Antibody side chains against a Paracoccus DUF4238 protein

The site posed a mixed chemical problem: a loop bearing aromatic side chains and open backbone groups lay between helices that carried both hydrophobic and charged residues. A binder had to cover the nonpolar surface without stranding polar groups. The target was a DUF4238 domain-containing protein from Paracoccus, possibly a single domain of it, and the binder was an antibody Fv. All structures and changes in binding were computed, and none was measured at the bench.

Target sequence: MANRSHYLPRASVISKLSVMDQALILDAHRRRLEEEAGRYVLKTCVGRREVLRSVRDRMRRLTKTANELGFWLDSEKEAT

Starting design: VH: EVQLVESGGGLVQPGGSLRLSCAASGFTFSDYHMNWVRQAPGKGLEWVANISSDGGTTYYVDSVRGRFTISRDNAKNSLYLQMNSLRAEDTAVYYCARLLAMFTPRGGSEEAYWGQGTLVTVSS VL: DIQMTQSPSTLSASVGDRVTITCRASQSILSALAWYQQKPRKAPKLLIYKASNLASGVPSRFSGSGSGTEFTLTISSLQPDDFATYYCQQYFISPYTFGGGTKVEIK

Modelled complex:
């Protein structure tokens, strides 16, 4: 079954899964966000800024949820 | 050019307290989770604690939970370890470390950096 | 907590030998495993990340393999600079944990 949710559940819900399933759902959601951002990085289209802002906000929430579960996700590096 | 410099180690009696500091430079400190790792004389490496990049989430090895507090000040590029109720078994070299993350962004850095360590001796 | 069991604890070898060190996790850590080299009174140096990727500046005689629960570090032809202690570390989930170490000594 493919990705069944566009939104990441709360850490309290994810924590009830096996540790492996927690890692898989976090990684799947992270990959989806990276793909979504990648589709808009080089585009000059209406709505680009809103999409990238939405992805950034969702990535921030993903990072917080992952960290609360003990899976570290560092922020995307900006200075290199 | 990444540098991590620990300080604050020394000799302390059992039950005493010490505060370790780590000054970071050469990278955007606020982007990375940070760790303390210790090594008792002649022994292996033991992970002690870590803290998320924003400081909001911490984890500790069981033997120090309730006695040690990891913290950070991102404005000062500094990591701290407050050690209370020290015991002889806490005697070790303490390393400040930027360790690998389970998840890194595409194109992110896959690097680990360690300070030189600071010695903590807990002895009567 | 995930326990990391490293073997052997000590290994005697000669320059030119092929050396293999193993590390086992008490549960799957996917490929979130690092190998470190440490020399006396020095901080550890990263050799391998994500089980099989060579870190920057590390000689190609070092290699890593494995996933899940079983991992190996291999030195294809031991050099004098390789006599050191080696640690595996899982970074799948906190608390991070190290193996007990493998000291590689001259025979």
């Amino acid at each position: 079954m493919a990705n069944r949710s566009h939104y990441l559940p709360r850490a309290s819900v994810i924590s009830k899964l096996s540790v492996m399933d927690q890692a898989l759902i976090l990684d799947a959601h992270r990959r989806r966000l990276e793909e979504e951002a990648g589709r808009y990085v080089l585009k000059t289209c209406v709505g680009r800024r809103e999409v990238l802002r939405s992805v950034r906000d969702r990535m921030r929430r993903l990072t917080k949820t992952a960290n609360e579960l003990g899976f570290w996700l560092d922020s995307e590096k900006e200075a290199t | 050019e990444v540098q991590l410099v620990e300080s604050g180690g020394g000799l302390v009696q059992p039950g005493g307290s010490l505060r370790l500091s780590c000054a970071a430079s050469g990278f955007t400190f606020s982007d990375y989770h940070m760790n303390w790792v210790r090594q008792a004389p002649g022994k292996g490496l033991e992970w002690v604690a870590n803290i998320s990049s924003d400081g909001g989430t911490t984890y500790y090895v069981d033997s120090v939970r309730g006695r040690f507090t990891i913290s950070r000040d991102n404005a000062k590029n500094s990591l701290y370890l407050q050690m209370n109720s020290l015991r002889a078994e806490d005697t070790a070299v303490y390393y400040c470390a930027r360790l690998l993350a389970m998840f890194t962004p595409r194109g992110g850095s896959e690097e680990a950096y360690w300070g030189q360590g600071t010695l903590v001796t807990v002895s009567s | 907590d995930i326990q990391m069991t490293q073997s052997p604890s000590t290994l005697s070898a000669s320059v030119g030998d092929r050396v293999t060190i193993t590390c086992r996790a008490s549960q799957s850590i996917l490929s979130a495993l690092a190998w470190y080299q440490q020399k006396p009174r020095k901080a550890p140096k990263l050799l391998i990340y994500k089980a099989s990727n060579l870190a920057s500046g590390v000689p190609s005689r070092f290699s890593g393999s494995g996933s899940g629960t079983e991992f190996t570090l291999t030195i294809s032809s031991l050099q004098p600079d390789d006599f050191a202690t080696y640690y595996c570390q899982q970074y799948f989930i906190s608390p991070y944990t190290f193996g007990g170490g493998t000291k590689v000594e001259i025979k």

H: and L: mark the binder's heavy and light chains, each numbered sequentially rather than by an antibody scheme; residues without a prefix belong to the target. At the start, loops from both chains surrounded Trp72, while H:Phe103 lay between the target's loop and a helix.

With H:N50M and H:T57L in place, the binder was predicted to underperform the starting design. In CDR-H2, H:Asn50 and H:Thr57 had both touched Trp72, and the threonine also met Asn67. The mutant had no reliable pose, so whether its larger, nonpolar side chains crowded the tryptophan remained open.

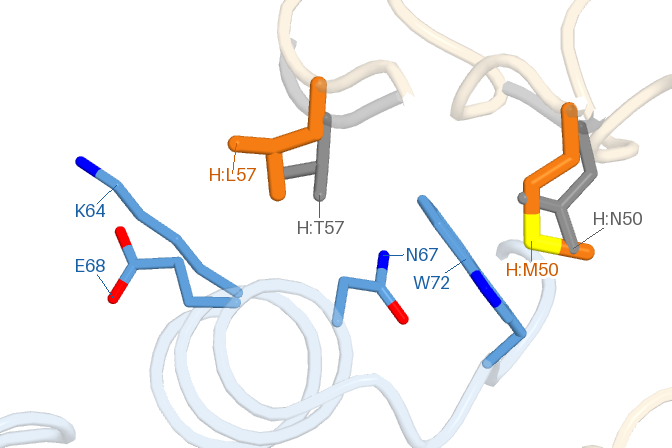
H:T57L and H:N50M near Asn67 and Trp72, with old side chains gray, new ones orange and target residues blue. Throughout, dashed lines are the polar contacts of just the one model drawn; the text counts only contacts that most of the models share.

Once H:H33R and H:A101G were in the sequence, predicted affinity was far lower. H:His33 had rested against Trp72 and hydrogen-bonded to Asp74, and H:Ala101 had also touched Trp72. No dependable pose emerged. Arginine might complement an aspartate, but losing both a compact ring and a methyl group plausibly weakened the tryptophan's enclosure.

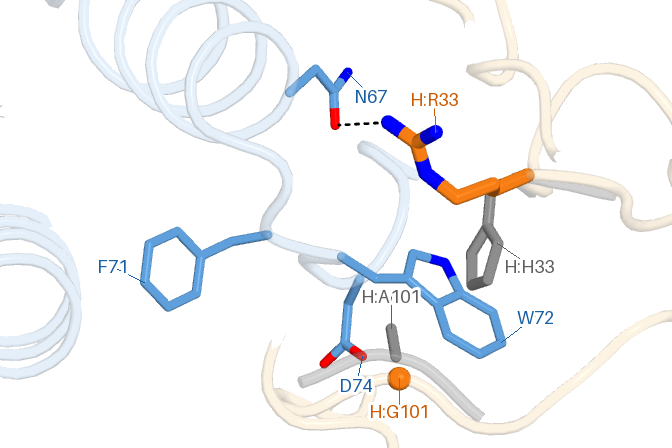
H:H33R and H:A101G near Trp72 and Asp74.

Modelled binding with H:I51L and H:S52T worsened. Either residue at H:51 only grazed Trp72, and H:Thr52 kept the serine's contacts with Asn67 and Trp72. Farther off, H:Met102 gained contact with Phe71 but lost its backbone hydrogen bond to Trp72, suggesting that these conservative changes had disturbed the loop pairing.

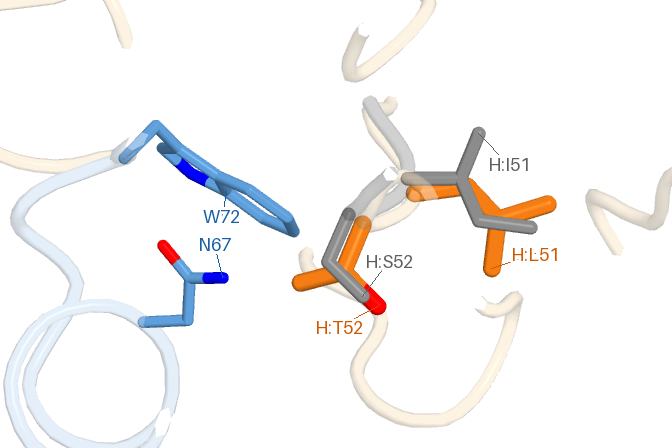
H:S52T and H:I51L beside Asn67 and Trp72.

For predicted binding, H:F103L with L:I93L was harmful. In CDR-H3, leucine kept the phenylalanine's backbone bond to Trp72 and its contacts with Leu26, Phe71 and Leu73, but no longer reached Ala23, Asp27 or Arg30. L:Leu93 added Val19 to the isoleucine's contacts, Gly70 and Phe71. The smaller residue at H:103 probably left the helix less well covered.

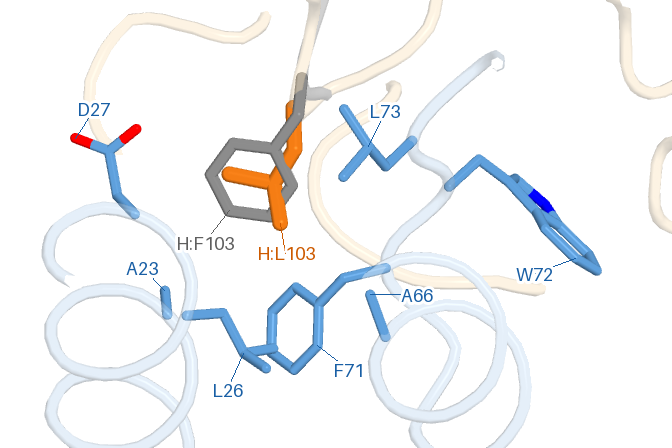
H:F103L among Ala23, Leu26, Asp27, Phe71 and Leu73.

With H:F103L and L:I93E in place, the binder was predicted to fall far short of the starting design, still the best so far. Its pose could not be trusted. It differed from the previous mutant only at L:93, which suggested that a carboxylate suited the nonpolar surface at Gly70 and Phe71 less well than leucine did.

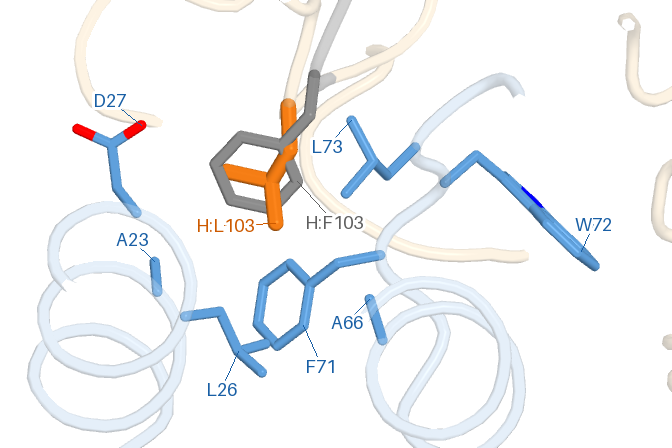
H:F103L with Leu26, Phe71, Trp72 and Leu73.

Once H:T57S and L:Y96L were in the sequence, computed affinity was about unchanged. Serine preserved the threonine's contacts with Asn67 and Trp72. L:Leu96 largely withdrew from Trp72, which the tyrosine had touched, while L:Ser94 settled against it, perhaps compensating. The starting design stayed in place.

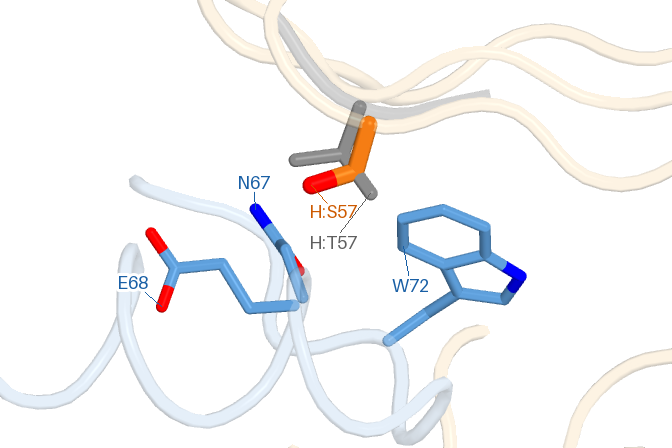
H:T57S beside Asn67, Glu68 and Trp72.

Predicted binding with H:I51W and H:Y59L worsened sharply, and no credible pose was found. H:Tyr59 had covered Gly70 and Trp72 and hydrogen-bonded to the backbone of Glu68 and Gly70, bonds that a leucine side chain cannot make. Tryptophan at the barely involved H:51 might also have distorted CDR-H2.

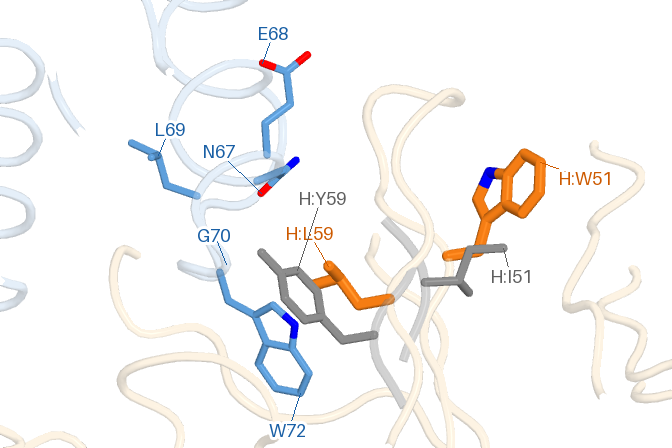
H:Y59L and H:I51W near Glu68, Gly70 and Trp72.

For modelled binding, H:Y32V with H:S53I was beneficial. In CDR-H1, valine touched Asp74 as tyrosine had. H:Ile53 brushed Asp74 and Ser75, where serine had brushed only Ser75, and L:Ser94 came to rest against Gly70. These small shifts did not clearly explain the gain. Both changes were carried forward.

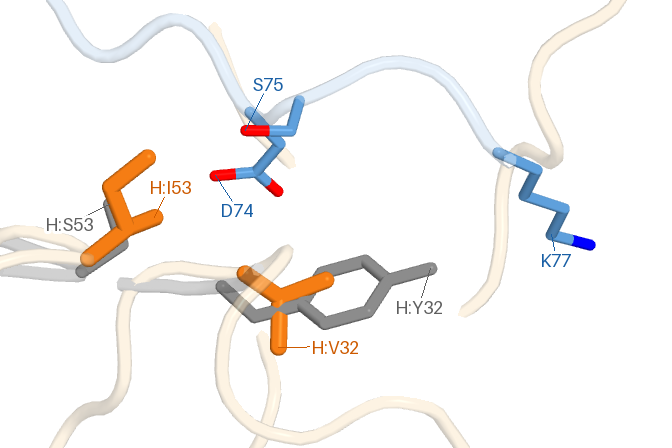
H:Y32V and H:S53I near Asp74, Ser75 and Lys77.

With H:F103Y and L:Y96R in place, the binder was predicted to do far worse than the best design so far. H:Tyr103 still met Asp27, Arg30 and Leu73, but lost Ala23, Leu26, Phe71 and the backbone bond to Trp72. L:Arg96 hardly reached Trp72, and H:Ala101 lost contact with it. A hydroxyl in a hydrophobic recess, a charge near the tryptophan, or both may have been responsible.

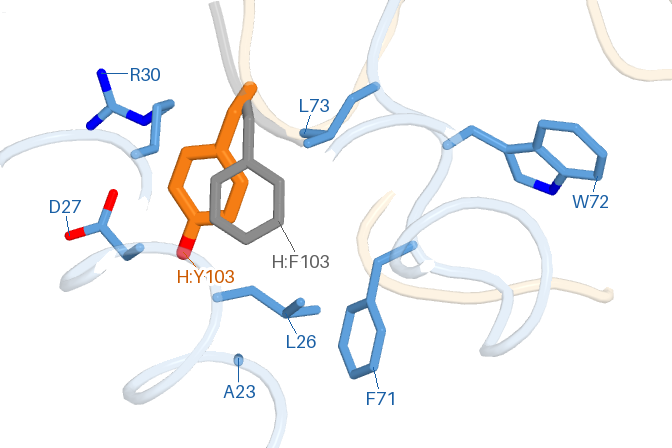
H:F103Y among Ala23, Leu26, Asp27, Arg30 and Phe71.

Once H:E111M and L:L30R were in the sequence, expected affinity was much lower. H:Glu111 had made no lasting target contact, while L:Leu30 in CDR-L1 had leaned on Met20. Arginine probably suited that nonpolar partner poorly, but without a reliable pose an indirect effect of H:E111M on CDR-H3 was also possible.

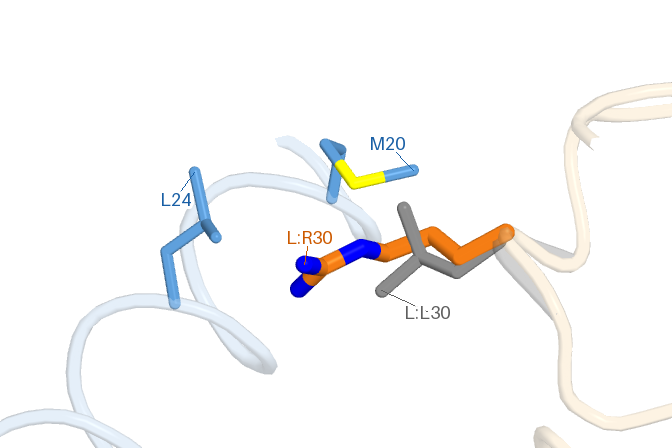
L:L30R, laid onto the earlier design's pose, near Met20 and Leu24.

Computed binding with H:D31H and H:P105W improved. H:Pro105 had touched only Glu76. Tryptophan spread across Arg30, Leu33, Glu34, Met59, Leu62, Leu73 and Ser75, and hydrogen-bonded to Thr63 and the Asp74 backbone, apparently filling vacant space between the helices. H:His31 kept the aspartate's backbone bond to Ser75 and also reached Glu76 and Lys77. Either change could have contributed, and both were kept.

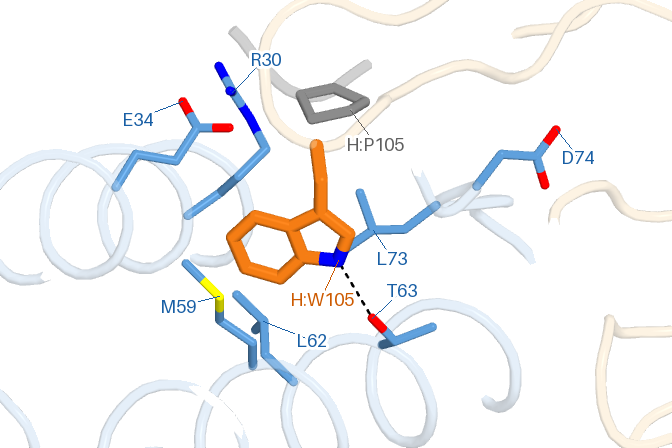
H:P105W among Arg30, Glu34, Met59, Leu62, Thr63 and Leu73.

For predicted binding, H:N50I with H:T57D was detrimental. Isoleucine touched Trp72 as asparagine had, and H:Asp57 added a salt bridge to Lys64 and a hydrogen bond to Asn67. However, H:Tyr59 lost its hydrogen bonds to the backbone of Asn67, Glu68 and Gly70, a cost that seemed to outweigh the new ion pair.

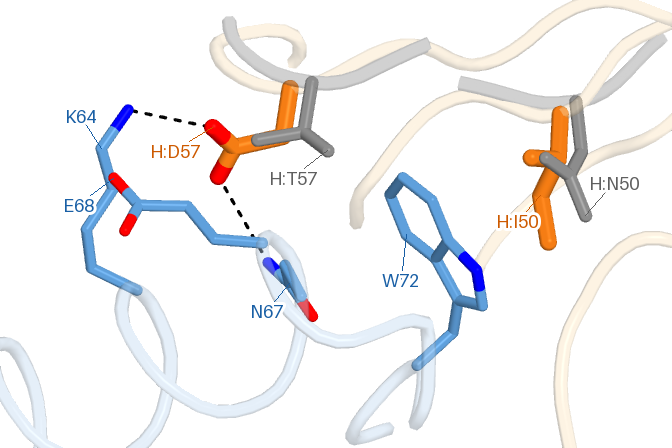
H:T57D and H:N50I near Lys64, Asn67 and Trp72.

With H:G56D and H:R106A in place, the binder was predicted to outperform the best design so far. Where glycine had made no steady contact, H:Asp56 formed a salt bridge with Lys64, this time without costing H:Tyr59 its bonds. H:Ala106 retained the arginine's hydrogen bond to Glu34, which needed only the binder's backbone. H:Arg98 paired with Glu78 and H:Ile53 closed on Ser75, although H:Trp105 let go of Thr63. Better charge pairing was a plausible explanation, and both changes were retained.

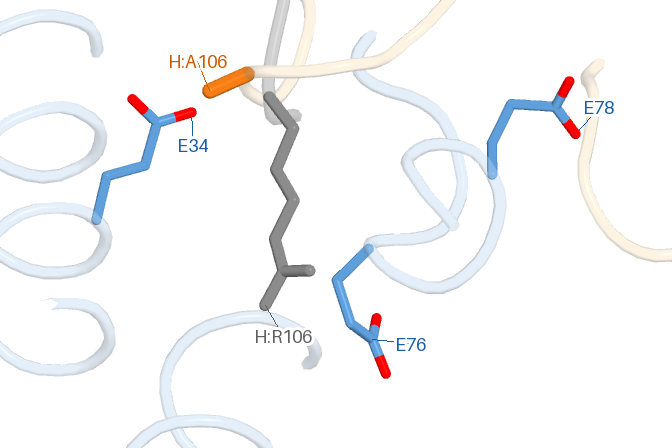
H:R106A near Glu34, Glu76 and Glu78.

Once L:F92M and L:Y96L were in the sequence, modelled affinity was essentially the same. In CDR-L3, methionine kept the phenylalanine's contact with Phe71 but gave up Val19 and Ala23, while L:Ile93 picked up Val19. L:Leu96 left Trp72, again suggesting that the tyrosine ring was dispensable. Neither change was adopted.

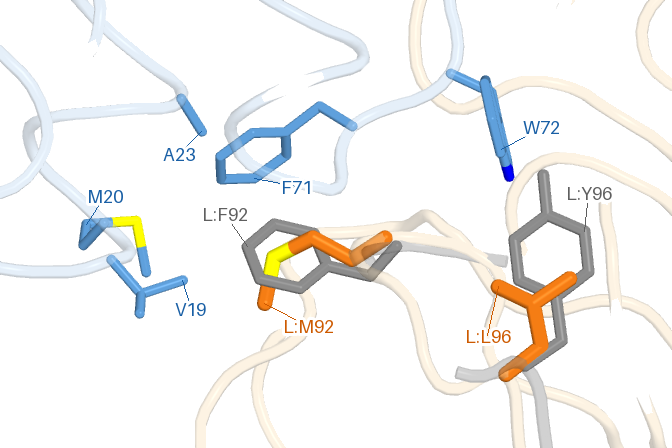
L:F92M and L:Y96L near Val19, Ala23, Phe71 and Trp72.

Expected binding with H:N50L and H:W105I worsened greatly. H:Leu50 still touched Trp72. Unlike tryptophan, H:Ile105 missed Arg30, Leu33, Glu34 and Leu62 and made no hydrogen bond to Asp74, though it still reached Met59 and Leu73. The H:Arg98 salt bridge to Glu78 also disappeared. An underfilled space between the helices was a likely cause, but H:N50L could have shared the blame.

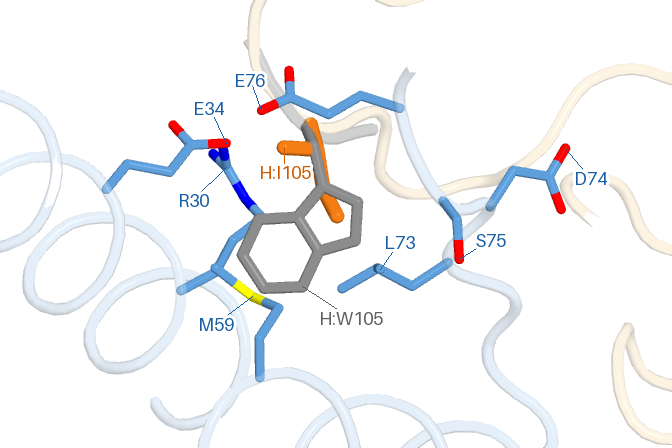
H:W105I among Arg30, Glu34, Met59, Leu73 and Asp74.

The best design overall carried H:D31H, H:Y32V, H:S53I, H:G56D, H:P105W and H:R106A. It was predicted to bind far better than the start, with a confidently modelled interface.

Final design: VH: EVQLVESGGGLVQPGGSLRLSCAASGFTFSHVHMNWVRQAPGKGLEWVANISIDGDTTYYVDSVRGRFTISRDNAKNSLYLQMNSLRAEDTAVYYCARLLAMFTWAGGSEEAYWGQGTLVTVSS VL: DIQMTQSPSTLSASVGDRVTITCRASQSILSALAWYQQKPRKAPKLLIYKASNLASGVPSRFSGSGSGTEFTLTISSLQPDDFATYYCQQYFISPYTFGGGTKVEIK

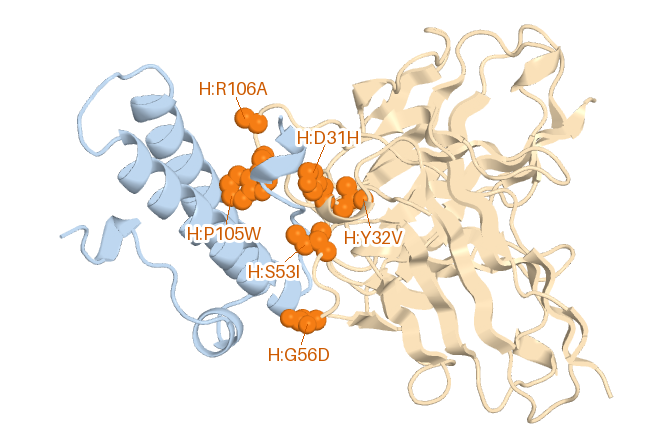
The whole final complex, with the target pale blue, the binder pale orange and side chains that differ from the start as orange spheres.

The predictions favored a binder that enclosed Trp72 and satisfied the backbone of its loop. H:His33 and H:Tyr59 supplied rings that also made hydrogen bonds, while H:His31, H:Met102, H:Phe103 and L:Ser94 paired backbone to backbone. Large aromatics suited the helices: phenylalanine at H:103 against Ala23, Leu26 and Phe71, and tryptophan at H:105 toward Leu33, Met59 and Leu62. Nonpolar residues fitted L:30 and L:93, and charge was best placed at the rim, with H:Asp56 facing Lys64 and H:Arg98 facing Glu78. L:92 and L:96 tolerated smaller nonpolar side chains.

Because changes came in pairs, most single-position preferences remained inferences. The predictions argued against shrinking H:103 or H:105, adding a hydroxyl at H:103, putting charge at L:30, L:93 or L:96, replacing H:Asn50 with an aliphatic residue, or gaining a salt bridge at the expense of hydrogen bonds to the target's backbone.